The target, an ArsR family transcriptional regulator from Actinomycetes (possibly a single domain of it), has the sequence: MAALEAHSARTGHSAGAGQNTRTGHSAGTTAPERAADDDTFWALEGLRSRTSDPGAVMMVGSVRTPKGYEARWQMAEQADDLFASDFADRAESLSALAHPVRLRIVQRILSDADTVQDLVATGEFGTSGQIYHHLRQLSSHGWLRAAGSGRYEVPAARVVPLLTILLGVDR

The starting design, a minibinder of 69 residues, has the sequence: MEFEERRFKTFEELEAWAEEEFGVAFYGSPLFGTMELENVSPEYEYLYLDFRRNKDGSVTARVKARRRR

Co-folded model of the target and the binder:
Amino acid sequence: MAALEAHSARTGHSAGAGQNTRTGHSAGTTAPERAADDDTFWALEGLRSRTSDPGAVMMVGSVRTPKGYEARWQMAEQADDLFASDFADRAESLSALAHPVRLRIVQRILSDADTVQDLVATGEFGTSGQIYHHLRQLSSHGWLRAAGSGRYEVPAARVVPLLTILLGVDR
Amino acid sequence: MEFEERRFKTFEELEAWAEEEFGVAFYGSPLFGTMELENVSPEYEYLYLDFRRNKDGSVTARVKARRRR
């Protein structure tokens, strides 16, 4: 009988408005000690309290996919390790995603498609053979996996990383 | 409920274990991470895995998982 209402997420409403006077800028490398509302940098402060110079990068996500599965994820890597790594080692994984057809296939599988037949029925992706080619590219780099009975899915552990890549490549 | 705590000498050992047991993969060399996932693998319907790197390079992880029927 109870209806659990959807409630609006907190608003990030802060008038970031004009400071009139500006001080001469001699920016330190450290965060200002108390420049704004303490909640402004809630995620950043959490990260900074757990890391040391020269810092870290963190992925954070809490989503329910259109198919109804929850994926909550936070994971940080130290900046030294990232900069020491060979960026090119990520190229094939990124290339597997970097195709309009494959991105649309992934989007459909996250939302309303499970099988090659579902994808064929959309009329967007060509023949089943062309679709199998794309699925193999995505699967060989871990963006999809077979889920039995001819179904495919985005692995649960890849949902937030995928969305983080999309968020990070531009608007 | 009660979490199982596990220790690994390196992050690579945690990564190999998590991939073998739950089919989850990591990239890079994370300092810490937490995942709470539904529909994790054919064998598991739920996984909570929380880990952090210790100062000596070892990794402490807490895990809770539920198998599919």

The site centres on a β-strand of the target, where E70, R72, Q74 and A76 pair through backbone hydrogen bonds with the binder's second strand, L31 to E38. Near one end, binder F32 lies against target L47, R50, M58 and A76; near the other, binder L37 meets target A71, A156 and A157. Between them, target W73 and M75 offer a nonpolar surface. All structures and binding effects described here are computed, and none is an experimental finding. Each round makes substitutions in the incumbent, the best binder design so far.

In round 1, N39->V is predicted to make the binder bind far worse. The asparagine, in the loop after the second strand, rests against target Y69 and hydrogen-bonds to target E153, while its backbone engages target R145. With valine, no reliable complex emerges. Valine has no polar group to offer E153, and its branching may also strain the loop.

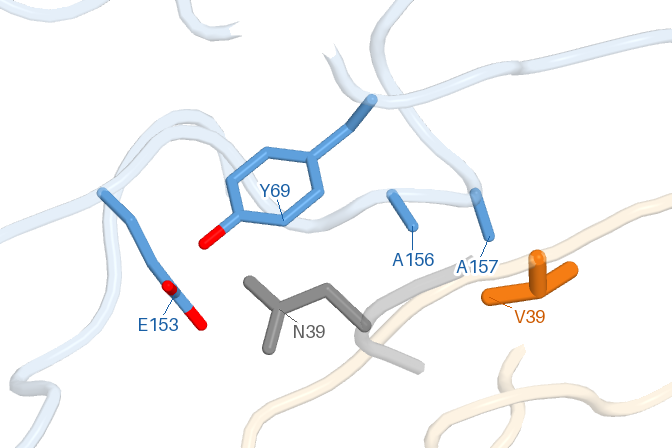
N39->V is overlaid on the earlier pose, with the old side chain gray, the new one orange, and target Y69, E153, A156 and A157 blue. Throughout, dashed lines are the polar contacts of just the one model drawn; only those that persist from model to model count as bonds in the text.

The S29->V variant of round 2 brings neither gain nor loss in predicted binding, so the starting design stays. This residue, in the loop before the second strand, bonds to target E77 through its backbone, which valine does equally well. A salt bridge appears between binder R53 and target D81, without evident benefit.

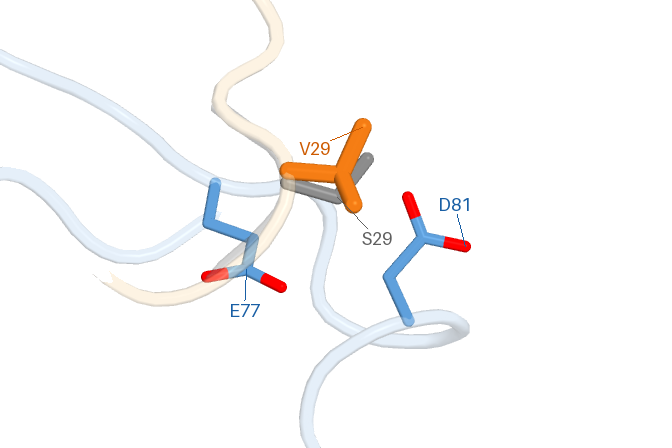
S29->V is shown beside target E77 and D81.

In round 3, modelled affinity after F26->N/S29->G/L31->I/N39->L stands far below the incumbent's, and the binder cannot be placed with confidence. The substitutions remove the ring that touches target M75 and the amide that bonds to target E153, while glycine may loosen the loop. The result echoes round 1, although position 39 cannot be singled out.

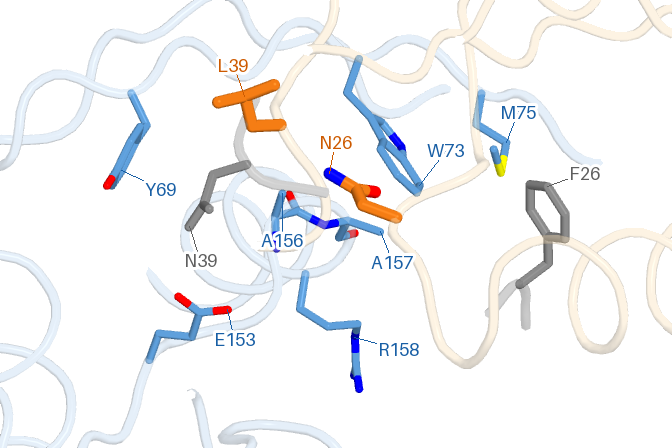
N39->L and F26->N are overlaid on the earlier pose near target Y69, W73, M75 and E153.

If L37->Y is made, as in round 4, the binder is expected to bind worse. Tyrosine keeps contact with target A71 and A156 and adds hydrogen bonds to target W73 and the A156 backbone. However, both it and binder V24 lose target A157, and binder E38 loses part of its hold on target E70. The larger ring seems to gain its contacts at its neighbours' expense.

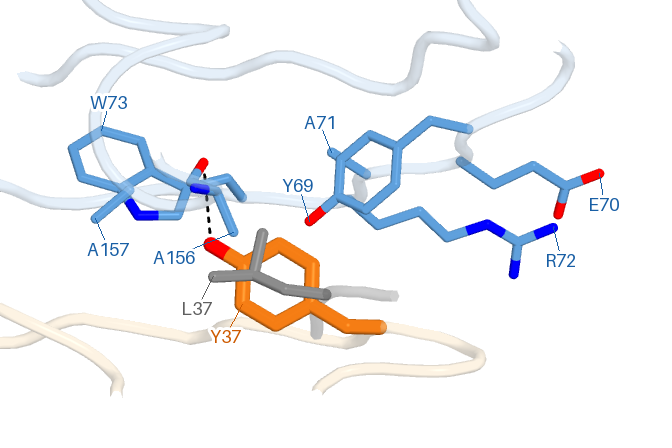
L37->Y is shown among target E70, A71, W73, A156 and A157.

Round 5's P30->I/L31->V/E36->Q/E38->M variant is dropped, with far worse predicted binding. Methionine removes the like-charge pairing of binder E38 with target E70, but glutamine forfeits the salt bridge from binder E36 to target R72, and the rigid proline against target M75 also goes. The binding geometry is too uncertain to separate these effects.

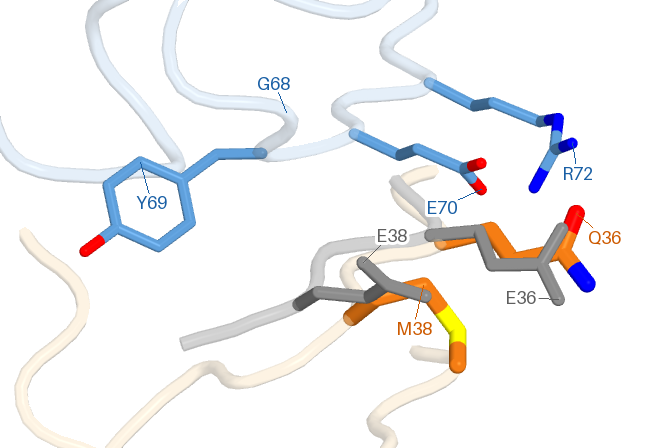
E38->M and E36->Q are shown with target G68, Y69, E70 and R72.

Computed affinity after V24->E/P30->K/F32->D/L37->Y, in round 6, falls far below the incumbent's, with no dependable pose. Charges replace three nonpolar side chains that lie against target A157, M75 and the patch around M58. Burying charge is costly and is a plausible cause, alongside a tyrosine already unfavourable on its own.

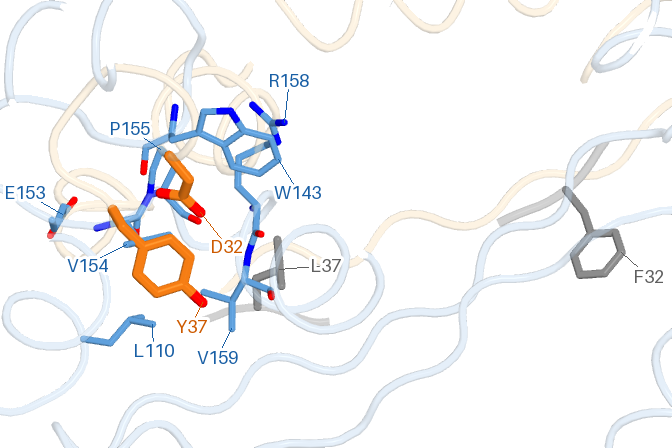
L37->Y and F32->D are overlaid on the earlier pose, with target L110, W143, E153, P155 and R158 drawn.

With Y27->E/G28->R/S41->Q/F51->Q in round 7, the binder is predicted to bind far worse, and its placement is unresolved. The three original loop residues only graze the target, whereas binder F51, on the third strand, contacts target M75. Losing that ring or the glycine's conformational freedom could disturb the fold as well as the interface.

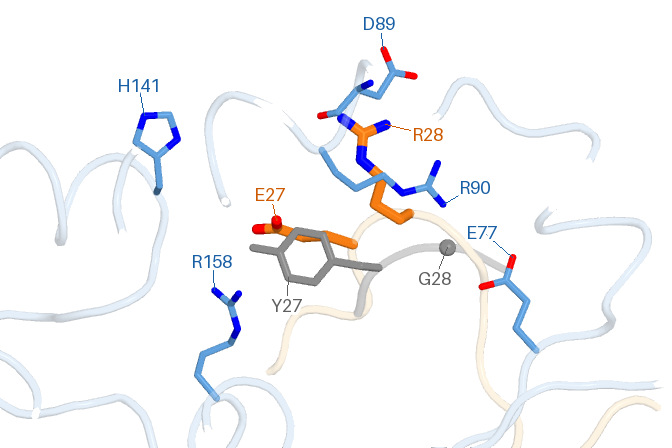
Y27->E and G28->R are overlaid on the earlier pose, with target E77, D89, R90, H141 and R158 drawn.

The F32->S/M35->L/E38->D/V40->S variant of round 8 is discarded, as modelled binding is far weaker and no convincing complex forms. Serine is too small and polar to replace phenylalanine against target L47 and M58. That is a likely contributor, but the residues facing target W73, E70 and R145 change too.

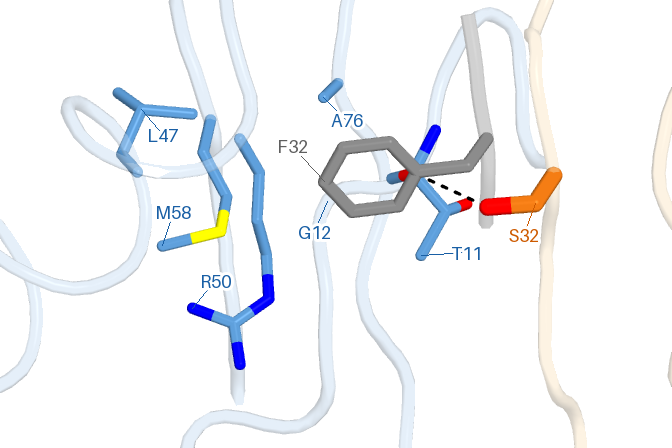
F32->S is shown with target L47, R50, M58 and A76.

In round 9, predicted affinity after V40->D stands far below the incumbent's. The loop valine bonds to target R145 through its backbone, and an acid near an arginine might look attractive, yet the variant finds no reliable pose. The contacts do not explain this; valine may help hold the loop in shape.

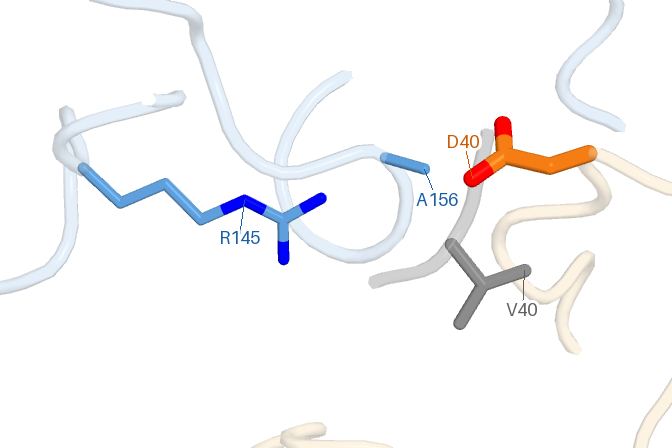
V40->D is overlaid on the earlier pose near target R145 and A156.

If Y27->K/S29->N/N39->H/V63->T is made, as in round 10, the binder is predicted to bind better, and this variant becomes the incumbent. Binder N29 keeps the backbone bond to target E77 and adds a hydrogen bond to target D81. Binder H39 gives up the backbone bond to target R145 but still meets target Y69 and E153, as suits a flat ring that can donate a hydrogen bond. Binder K27 only brushes target M75, and T63, on the binder's fourth strand, makes no lasting contact. Elsewhere, binder F26 reaches target W73, and the charges of binder E38 and target E70 are no longer close. All four substitutions are carried forward, and none can take sole credit.

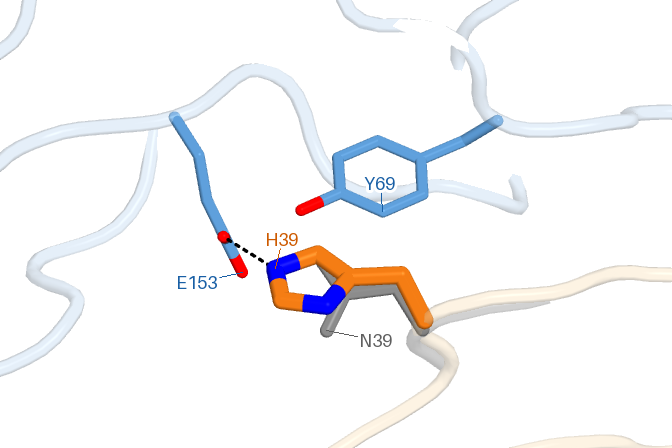
N39->H is shown with target Y69 and E153.

The K27->P variant of round 11 is kept as the new incumbent, with better predicted binding. Where lysine hardly reaches the target, proline settles against target W73 and M75, and binder F32 gains contact with M75 as well. A compact nonpolar ring suits this surface and may also stiffen the loop in a useful conformation.

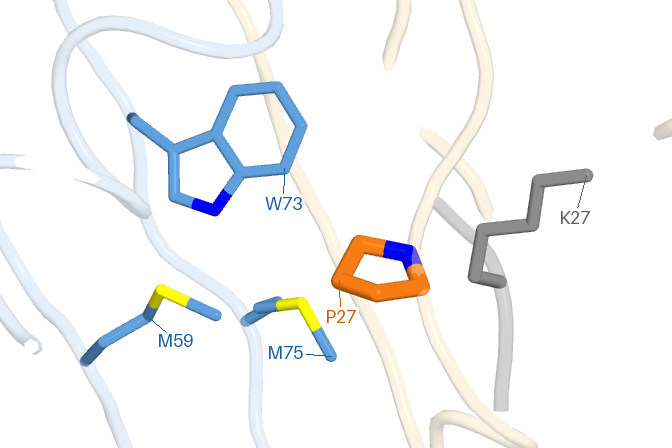
K27->P is shown with target M59, W73 and M75.

Modelled affinity after F26->Y/P30->L/H39->R/K55->Q, in round 12, lies far below the new incumbent's. Binder Y26 loses target M75 and only skims W73, while binder R39 retains target Y69 but not the bond to E153. Binder L30 still meets target M75, and loop position 55 stays out of contact. Hydrogen bonds from binder N29 to target E77 and binder T34 to target Q74 also vanish, and added packing by binder L31 and F32 apparently cannot compensate.

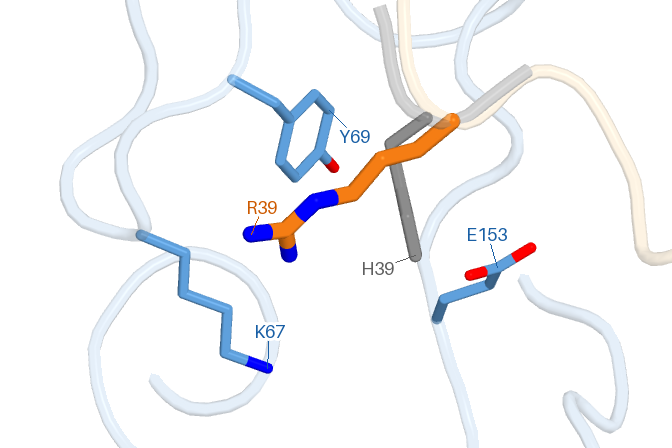
H39->R is shown with target K67, Y69 and E153.

With E12->A in round 13, the binder is expected to bind about equally well, and the incumbent is unchanged. The position lies in the binder's first helix, where neither side chain holds a steady contact with the target.

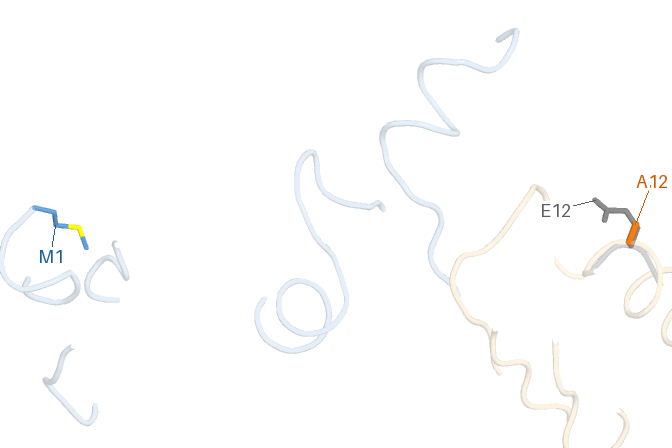
E12->A is shown with target M1.

Round 14's F3->E/P27->K/M35->I/N54->Q variant is dropped for far weaker predicted binding. Restoring lysine removes the proline's packing on target W73 and M75, and binder F32 loses M75, reversing round 11. Binder I35 still touches target W73, while positions 3 and 54 lie off the interface, though any of these might affect the fold. Contacts gained from binder F51 to target M75 and binder R53 to target D81 do not offset the loss.

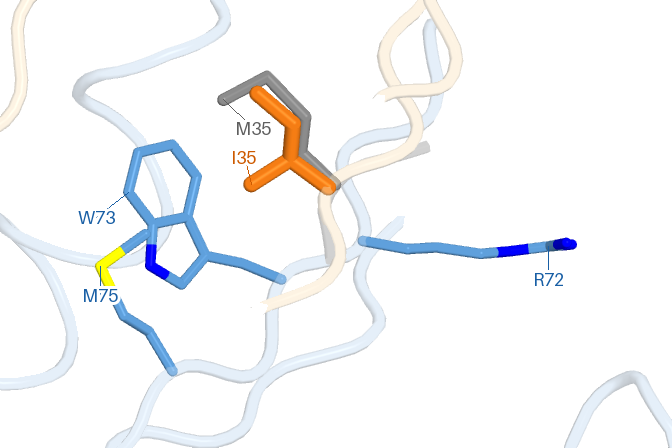
M35->I is shown with target R72, W73 and M75.

In round 15, computed affinity after E12->R/V24->K/N29->L/R53->K stands far below the incumbent's, and the pose is uncertain. Leucine cannot reproduce asparagine's hydrogen bond to target D81, and lysine puts a charge where valine meets target A157. These are the likelier causes, since binder positions 12 and 53 have no steady target contact in the incumbent.

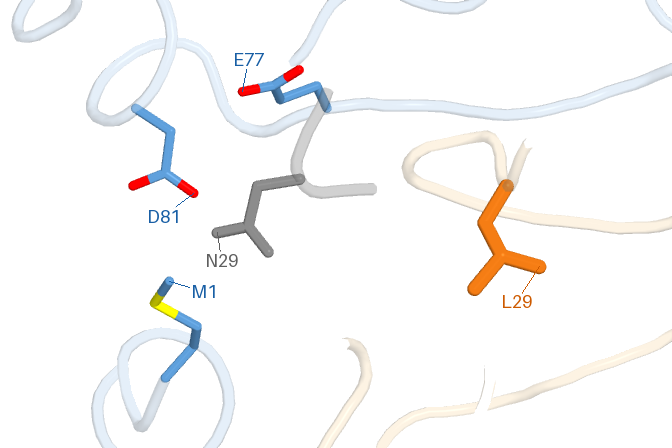
N29->L is overlaid on the earlier pose, with target M1, E77 and D81 drawn.

If V24->H is made, as in round 16, predicted binding is worse. The loop valine touches only target A157, whereas histidine spreads across target P155, A156 and A157 and hydrogen-bonds to R145. Binder F32, however, loses target M75. The contacts alone hardly account for the decline, which may reflect the cost of fitting a larger, more polar group here.

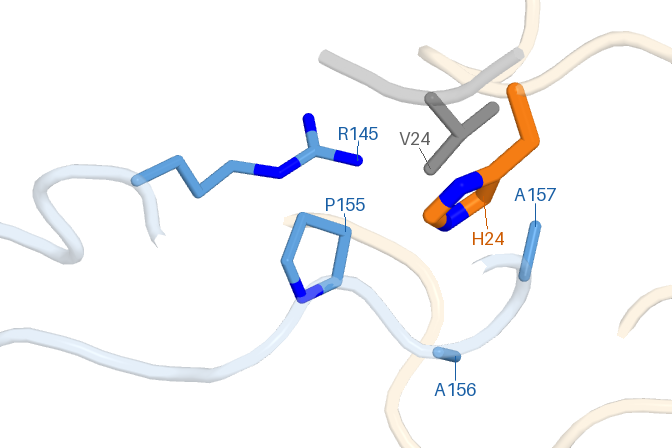
V24->H is shown with target R145, P155, A156 and A157.

The L31->K variant of round 17 is rejected, with far worse modelled binding. In the incumbent, this leucine at the start of the second strand lies against target T51 and Q78. Lysine keeps Q78 and the backbone pairing with target A76, but trades T51 for a hydrogen bond to the backbone of target R50. Nearby, binder F26, N29 and F32 lose target W73, D81 and M75 respectively, while binder P27 and F51 gain target M59 and M75. Leucine's nonpolar packing thus appears to help seat this whole end of the interface.

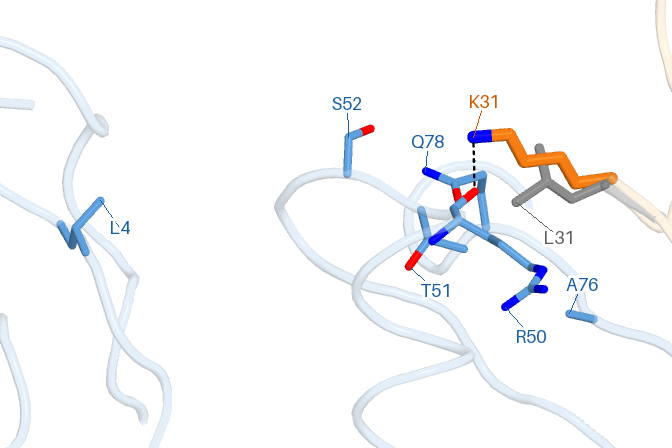
L31->K is shown with target R50, T51, A76 and Q78.

Predicted affinity after P30->Y/F32->V/M35->L/R53->Y, in round 18, falls far below the incumbent's, with no trustworthy arrangement of the chains. Valine is nonpolar but probably too short to span target L47, R50, M58, M75 and A76 as phenylalanine does. Replacing the proline on target M75 and the methionine on target W73 may add to the loss.

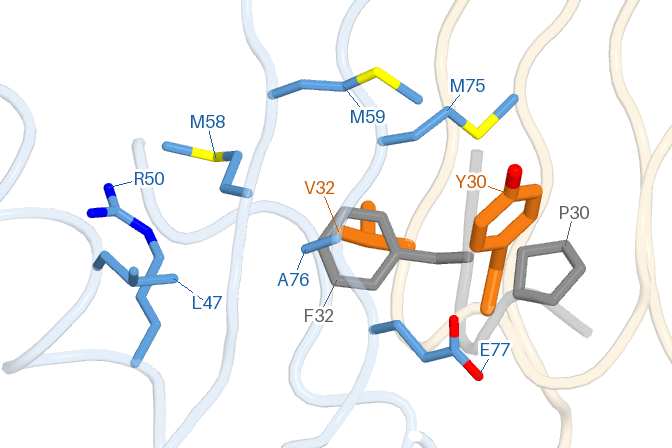
F32->V and P30->Y are shown with target L47, R50, M58, M59, M75 and A76.

With L37->F in round 19, the binder is expected to bind far worse. Phenylalanine keeps target A71, A156 and A157 and also reaches W73, but binder F26 loses that tryptophan and binder N29 loses its bond to target D81. As with tyrosine in round 4, an aromatic ring here seems to unsettle other contacts, which points to bulk more than to the hydroxyl.

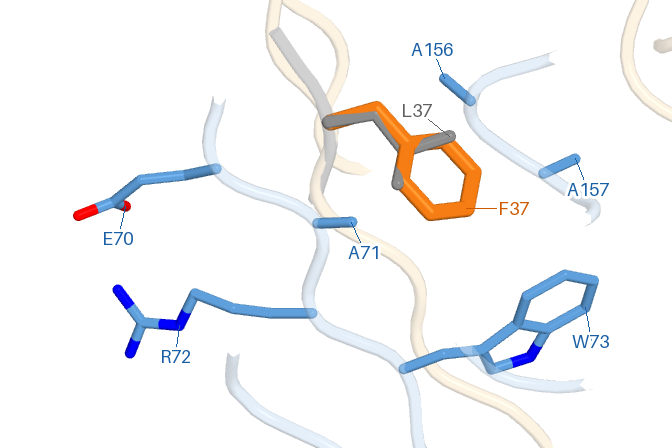
L37->F is shown among target A71, W73, A156 and A157.

The best design overall is that of round 11, which carries Y27->P/S29->N/N39->H/V63->T relative to the start and is predicted to bind far better than it, with a confidently modelled interface. Its sequence is: MEFEERRFKTFEELEAWAEEEFGVAFPGNPLFGTMELEHVSPEYEYLYLDFRRNKDGSVTARTKARRRR

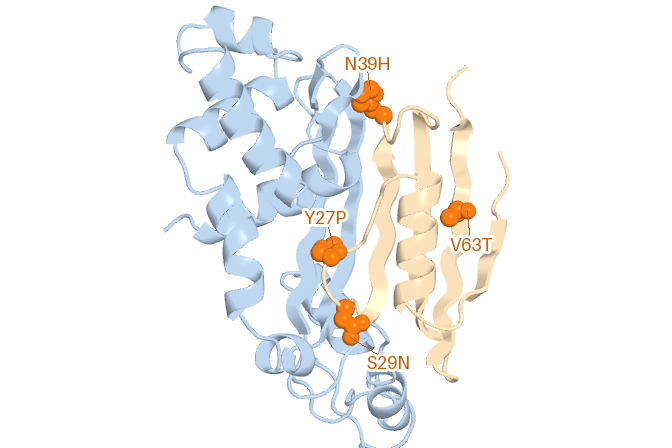
The final complex is shown with the target pale blue, the binder pale orange, and the side chains that differ from the start as orange spheres.

The predictions favour a binder that pairs a strand with target E70 to A76 and surrounds it with closely fitted nonpolar side chains. On the binder's strand, these are leucine at 31, a large aromatic at 32, methionine at 35 and leucine at 37, with T34 bonding to target Q74 and E36 forming a salt bridge with target R72. In the preceding loop, a small nonpolar V24 suits target A157, and binder F26, P27 and P30 cover the surface formed by target W73 and M75. Proline at 27 is the only gain traced to a single substitution, whereas the preferences at 26, 30, 32, 35 and 36 rest on contacts and combined substitutions. At the ends of the interface, the models favour hydrogen-bond donors, binder N29 toward target D81 and binder H39 toward target E153, although their benefit is seen only as part of a group.

The predictions disfavour aromatic rings at binder position 37, lysine at 31, aspartate at 40, larger polar residues at 24, aliphatic residues at 39 and, less certainly, small residues at 32. They also give no reason to pursue contacts for their own sake: the salt bridge from binder R53 to target D81 never accompanies an improvement, and new hydrogen bonds at binder positions 24, 31 and 37 all come with lost packing elsewhere and weaker predicted binding.